Editing a nanobody against a tRNA methyltransferase

The target is tRNA (pseudouridine(54)-N(1))-methyltransferase from Methanimicrococcus.

Target sequence: MKDFVIIGNKAVNGGKISLNDLPGSAGRMDVLCRCVTSALFISFGMRRDINVWLILKGEPGPDKIVRFNGETMRSLNPDERSSGSLIQKALLIDASEIEKQSTPGVFVRYGNLAQLLNEFSEEKRPLFYLKEDGDDVTEMIQTESAALLENGVYILGDNQGVFEDDEKMIENADALKISVGPISLLSSQCITLILNVLDRATNK

Starting nanobody, numbered sequentially along the chain: DVQLQESGGGLVQAGGSLRLSCAASGSNLRKQLPGWWRQAPGKEREFVARILGSIYISLADSVKGRFTISIDSAENTLALQMNRLKPEDTAVYYCFAIKRKLYWGQGTQVTVSS

Predicted structure:
Amino acid sequence: MKDFVIIGNKAVNGGKISLNDLPGSAGRMDVLCRCVTSALFISFGMRRDINVWLILKGEPGPDKIVRFNGETMRSLNPDERSSGSLIQKALLIDASEIEKQSTPGVFVRYGNLAQLLNEFSEEKRPLFYLKEDGDDVTEMIQTESAALLENGVYILGDNQGVFEDDEKMIENADALKISVGPISLLSSQCITLILNVLDRATNK
Amino acid sequence: DVQLQESGGGLVQAGGSLRLSCAASGSNLRKQLPGWWRQAPGKEREFVARILGSIYISLADSVKGRFTISIDSAENTLALQMNRLKPEDTAVYYCFAIKRKLYWGQGTQVTVSS
């Protein structure tokens, strides 16, 4: 089971979201939607061994977490509008600290990065933080680390990266910095490259 | 930039024990996914052990239950405790670590006699 955690620094966490202008009206929800698509969709079906955790830190607050469970989700169209529609539906749910299901395999709750990191640490899950200066994931595969990476929690920012306070939390949780290459890529591109490396190492 | 120096190799009888050590400079081993590989004469190199953060340990099946890997963070050293050694454990043992890329030590010879 792989978990992708995407920090949406300005992503709206309440009210009605306009699907026609996700970048302008929803605090760059389009970035988060592309990450959902990159993590879950393949040409013929979906990856079933993945959770995507969207941390929505924008207005009106407090922070919410929308979780996509690849195991239990229904088929989606692989575009931003489909993912955005599911997030919109999730945000209409009256959230609590306990997860509530919106549509099959899509869940919403109140929660923040600190709580989620603590939950994964209690589960003894290896934490990976995507940074350009991190250890190259293709070098890590050469060290028989495929099983470690297959059980990993991958932490990524949005178009603004990860802010200092959140970065300190990630570092204090002892996350290993990893990279997909020397060039700074979009978070959705990083997800695709991580999954490709793992597909090559573990599936045939 | 990263320098790795192995020590603790030698000749030992089957059933014996050795402790290998790897001293690192230019890297923090606790954060660098270090480990051990080995290469016997005429064979391809073989993974032995890897560790992340003192708790995420991987061992080759051939050494499980006999070898233990650990990090001393204060001394920035990696250790491989090898117990119940067999003649097939005879090889040059290499320490490795990742700091962006993979780095290797010079190796230390382990010879297990029957």

Every structure and binding outcome here is computed, and none is measured.

1. Our first mutant is Q32K/Y56F, and its predicted affinity rises over the starting design's. In the binder's CDR1, Q32 only grazes target D135, whereas lysine brings a positive charge and forms a salt bridge with it. In CDR2, F56 lies against target K124, R125, P126 and L148 just as tyrosine does, but gives up the hydrogen bond to the R125 backbone. Binder R50 and I98 also lose touch with target T143. The salt bridge is a plausible source of the gain, though the edits arrive together. We keep both, and this becomes the reference, the best design so far.

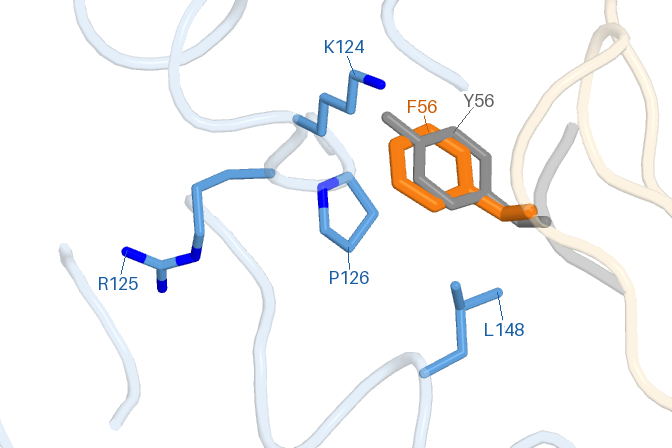
Binder edit Y56F beside target K124, R125, P126 and L148, with the old side chain gray, the new one orange and target residues blue. Each close-up shows one of several predicted models, with close polar atoms joined by dashes; the text follows the consensus of the predictions, so the two can differ.

2. Next is R30Q/R50Y, which is predicted to stabilize the complex. Binder R30, in CDR1, has a salt bridge with target D174, while glutamine finds no lasting partner. In CDR2, R50 hydrogen-bonds to target S145 and the E144 backbone and touches L148; tyrosine drops those bonds and rests against S145 and L148. Binder L33 loses target M140. So polar contacts disappear and the design still improves, perhaps because a ring suits the surface around L148 better than a charge does. Both edits go into the reference.

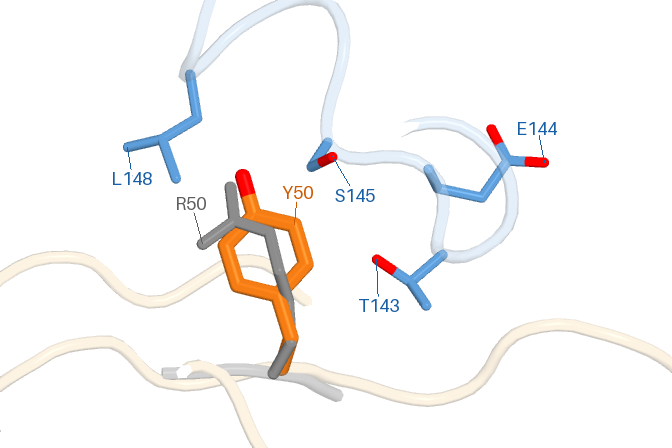
Binder edit R50Y with target T143, E144, S145 and L148.

3. With L52M/F56W, predicted affinity falls. Both edits are in the binder's CDR2. L52 touches target L176, and the longer methionine reaches F128 and L148 as well. W56 has the same neighbors as phenylalanine, the target's K124–P126 loop and L148. Elsewhere, binder L33 loses target L148, and framework F47 loses target T143. The new side chains may nudge the binder out of its seat, so that extra contact in one place costs contact in another. The reference stays.

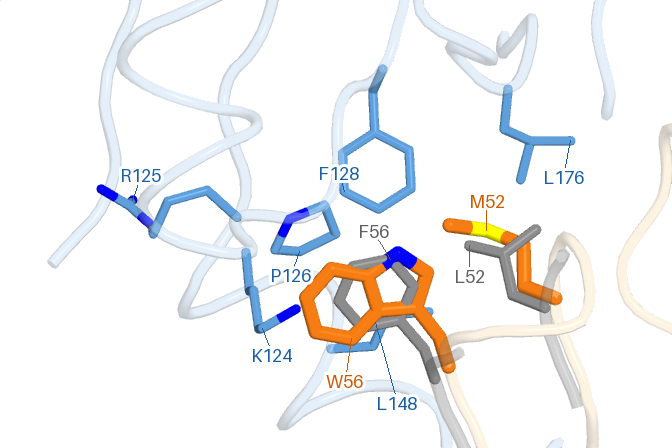
Binder edits F56W and L52M among target K124, R125, P126, F128, L148 and L176.

4. S58A/R100K leaves predicted affinity about where it is. Binder position 58, in CDR2, has no steady partner as serine or alanine. In CDR3, R100 lies along target D133, and its main chain hydrogen-bonds to D135 and the D136 backbone. Lysine keeps all that, although the bond to the target's E132 backbone goes, as does binder K101's contact with target E139. A long, positive side chain of either kind seems to suit this acidic loop. Neither edit is kept.

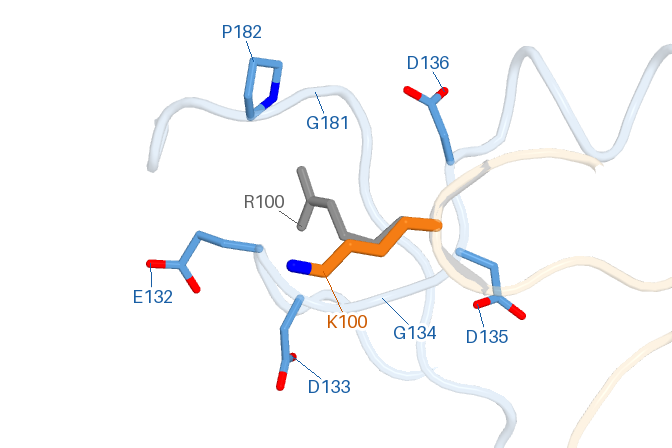
Binder edit R100K with target E132 through D136, G181 and P182.

5. The mutant L52I/F96N is predicted to destabilize the complex severely. In the reference, binder L52 meets target L176, and F96, in CDR3, rests on the helical target residue T143. The mutant cannot be placed reliably, so we have no new contacts to read. Isoleucine branches closer to the backbone than leucine, and asparagine replaces a hydrophobic ring with a small polar group. Either could spoil the fit, and we drop both.

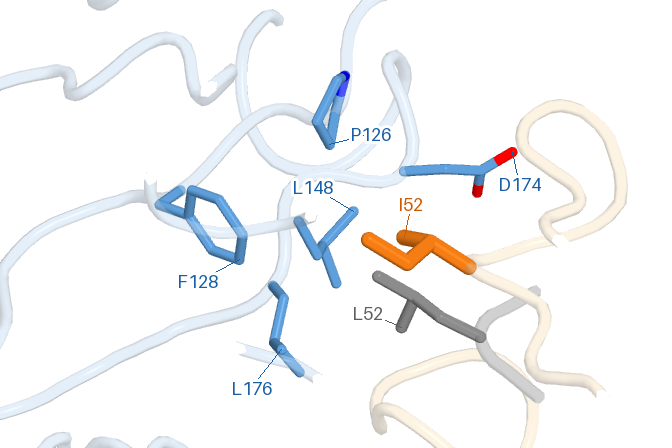
Binder edit L52I with target P126, F128, L148, D174 and L176.

6. For F56Y/R100E, predicted affinity decreases sharply. No trustworthy binding arrangement emerges, so we can't follow binder position 56 at the target's K124–P126 loop, or position 100 at its E132–D136 loop. Tyrosine only restores a hydroxyl that the starting design accommodates. Glutamate, however, puts a negative charge beside target E132, D133, D135 and D136, which makes repulsion the likelier explanation. The reference is unchanged.

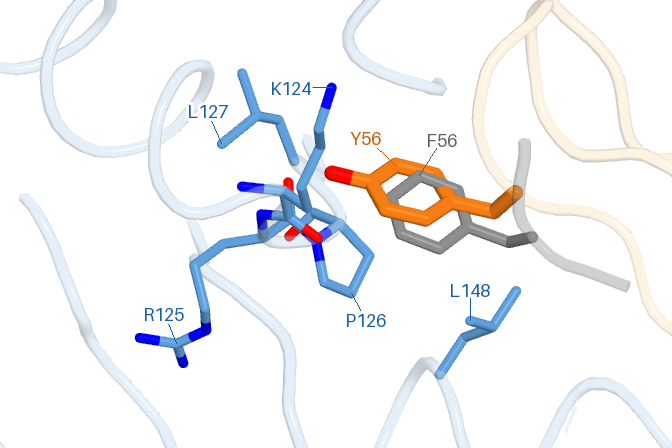
Binder edit F56Y with target K124, R125, P126, L127 and L148.

7. Now take K32R alone, where predicted affinity holds steady. Binder K32 both lies against target D135 and forms a salt bridge with it. Arginine loses the packing but preserves the bridge. This suggests that the charge matters more here than the shape that carries it. With nothing gained, lysine stays.

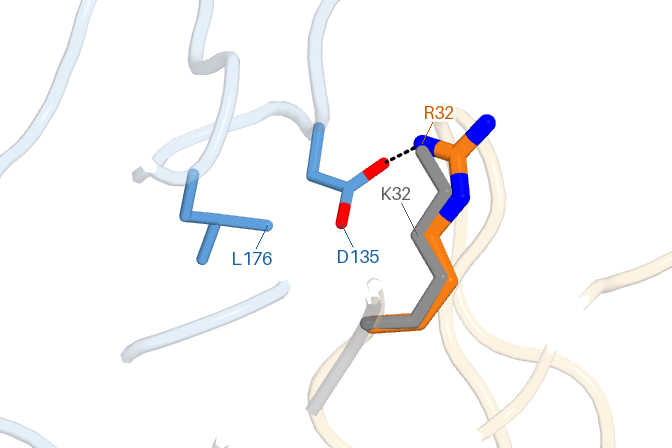
Binder edit K32R near target D135 and L176.

8. K32Q/L52F brings a steep fall in predicted affinity. Glutamine at binder position 32 gives up the salt bridge and merely brushes target D135 and L176. Phenylalanine at 52 keeps target L176 and adds L148, while binder L33 loses L148 and binder K101 loses target E139. Binder R100 picks up a hydrogen bond to the target's D133 backbone, evidently not enough to compensate. The missing charge, the bulkier ring or both could be responsible, and neither edit is retained.

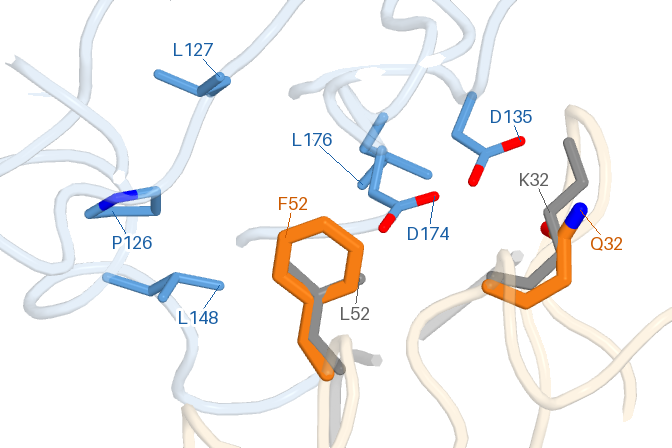
Binder edits L52F and K32Q with target P126, L127, D135, L148, D174 and L176.

9. With K32E/R100E, the complex is predicted to be strongly destabilized. In the reference, binder K32 pairs with target D135, and binder R100 runs along the same acidic loop. Here both charges are reversed, and the binder has no dependable modelled position. Carboxylates facing carboxylates would be expected to repel, although we can't divide the loss between the edits. We stay with the reference.

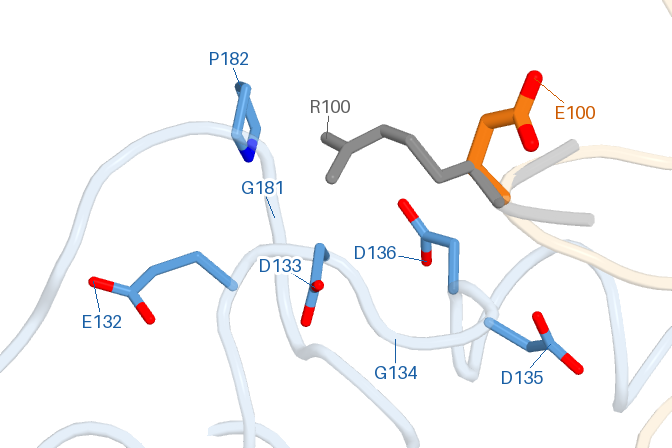
Binder edit R100E, overlaid on the earlier design's pose, with target E132 through D136, G181 and P182.

10. Y50R/F56Y restores two starting residues in CDR2, and predicted affinity decreases. Binder R50 trades tyrosine's packing against target S145 and L148 for hydrogen bonds to S145 and the E144 backbone. Binder Y56 stays by target K124, P126 and L148 and bonds to the backbone of K124 and R125. Binder L33 shifts from target L148 to M140. Added hydrogen bonds need not help, since polar groups must shed water to form them, and here they may not repay the lost packing. Both edits are set aside.

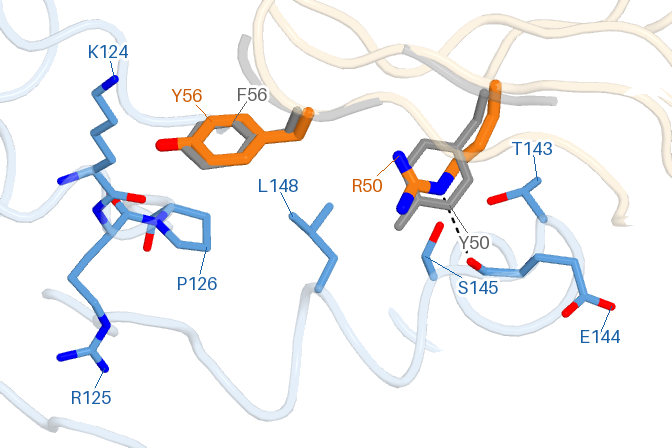
Binder edits F56Y and Y50R with target K124, R125, P126, T143, E144, S145 and L148.

11. On its own, P34S increases predicted affinity. This CDR1 position has no steady contact with the target as either proline or serine, so the effect looks indirect. Its neighbor, binder L33, moves from target L148 to M140. In the binder's framework, W37 gains target T143 and E144, while F47 loses T143. Removing proline's backbone constraint may let the binder settle differently against the target's helical surface. This mutant becomes the reference.

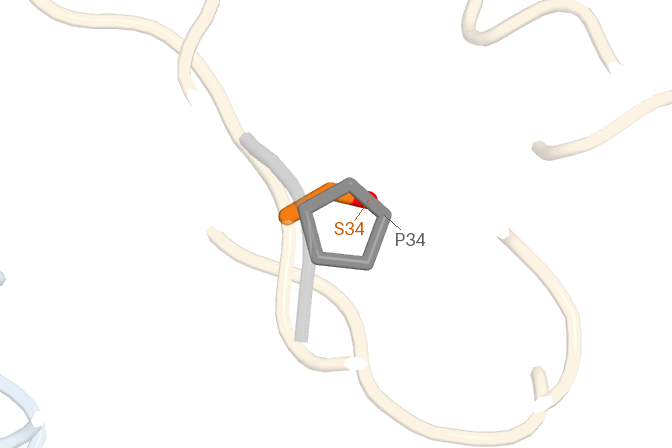
Binder edit P34S, with no target residue near enough to be drawn.

12. F56Y, by itself, makes no real difference to predicted affinity. The binder's ring still lies against target K124, R125, P126 and L148, and the hydroxyl-bearing version adds hydrogen bonds to the K124 and R125 backbone. Those bonds appear to be optional. Although the background has changed, this points toward the accompanying edits as the main causes of the earlier outcomes: Q32K in mutant 1, R100E in mutant 6 and Y50R in mutant 10. F56 remains.

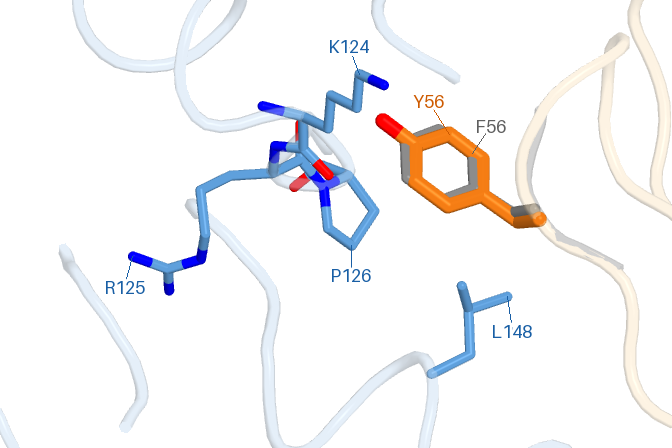
Binder edit F56Y against target K124, R125, P126 and L148.

13. Predicted affinity falls a long way with F56M/R100N. Methionine at binder position 56 holds target P126 and L148 but loses K124 and R125, which the ring covers. Asparagine at binder position 100 keeps the main-chain bonds to target D135 and D136, and exchanges packing against D133 for hydrogen bonds to the D133 and G134 backbone. Losing the ring, the positive charge or both probably outweighs those new bonds. We keep neither edit.

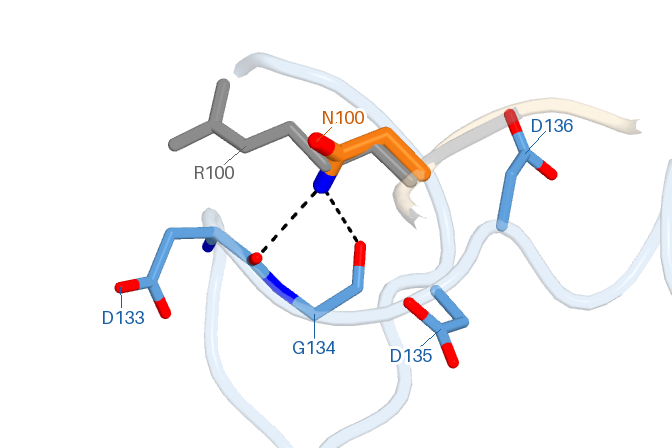
Binder edit R100N beside target D133, G134, D135 and D136.

14. The pair L52I/R100H is predicted to destabilize the complex greatly. Where binder L52 sits firmly against target L176, isoleucine only skims L176 and L148. Binder H100 retains arginine's contacts with target D133, D135 and D136 and adds bonds to the D133 and G134 backbone, but histidine is mostly uncharged at neutral pH. Looser packing and lost charge are both plausible causes, and this pair cannot separate them. The reference stands.

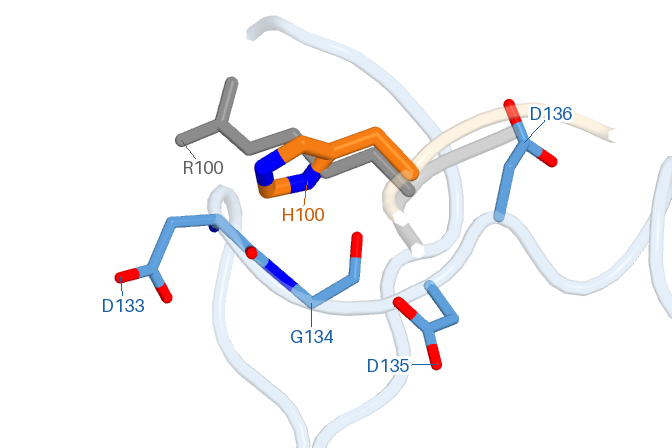
Binder edit R100H beside target D133, G134, D135 and D136.

15. With F96I, predicted affinity is essentially unchanged. Isoleucine in the binder's CDR3 meets target T143, as phenylalanine does. Binder L33 and I98 also gain T143, while L33 loses target M140. An aromatic ring therefore seems unnecessary here, so long as a hydrophobic side chain takes its place. The edit is not carried forward.

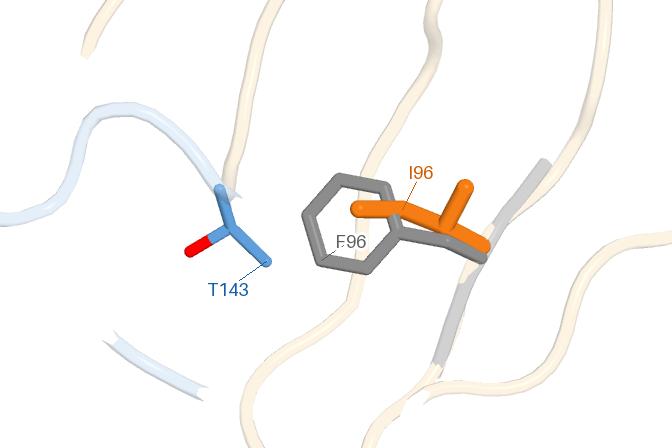
Binder edit F96I next to target T143.

The best design overall is mutant 11, carrying R30Q/Q32K/P34S/R50Y/Y56F. Its interface is modelled with confidence, and its predicted affinity is far above the starting design's.

Final sequence: DVQLQESGGGLVQAGGSLRLSCAASGSNLQKKLSGWWRQAPGKEREFVAYILGSIFISLADSVKGRFTISIDSAENTLALQMNRLKPEDTAVYYCFAIKRKLYWGQGTQVTVSS

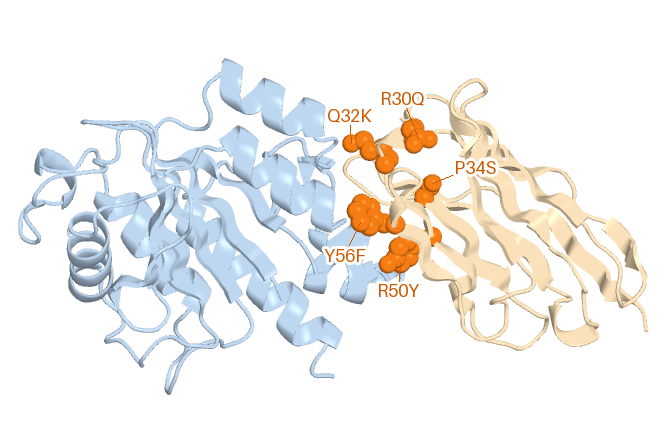
The whole final complex, with the target pale blue, the binder pale orange and side chains that differ from the start as orange spheres.

So what does this target want? At its acidic D133–D136 loop, the predictions favor positive charge: lysine or arginine at binder position 32 to pair with target D135, and either at position 100, whose main chain also bonds to the loop. Around target P126, L148 and L176, they favor tyrosine at binder position 50, leucine at 52, and phenylalanine or tyrosine at 56. Along target E139–E144, binder L33, W37, F47, I98, K101 and L102 supply packing, together with phenylalanine or isoleucine at 96. Serine is preferred to proline at 34, apparently indirectly.

The predictions disfavor acidic or neutral replacements at binder positions 32 and 100, arginine at 50, methionine, isoleucine or phenylalanine at 52, tryptophan or methionine at 56, and asparagine at 96. Each of these warnings comes from paired edits, so the individual blame is uncertain. Overall, complementary charge and well-fitted packing fare better here than extra hydrogen bonds.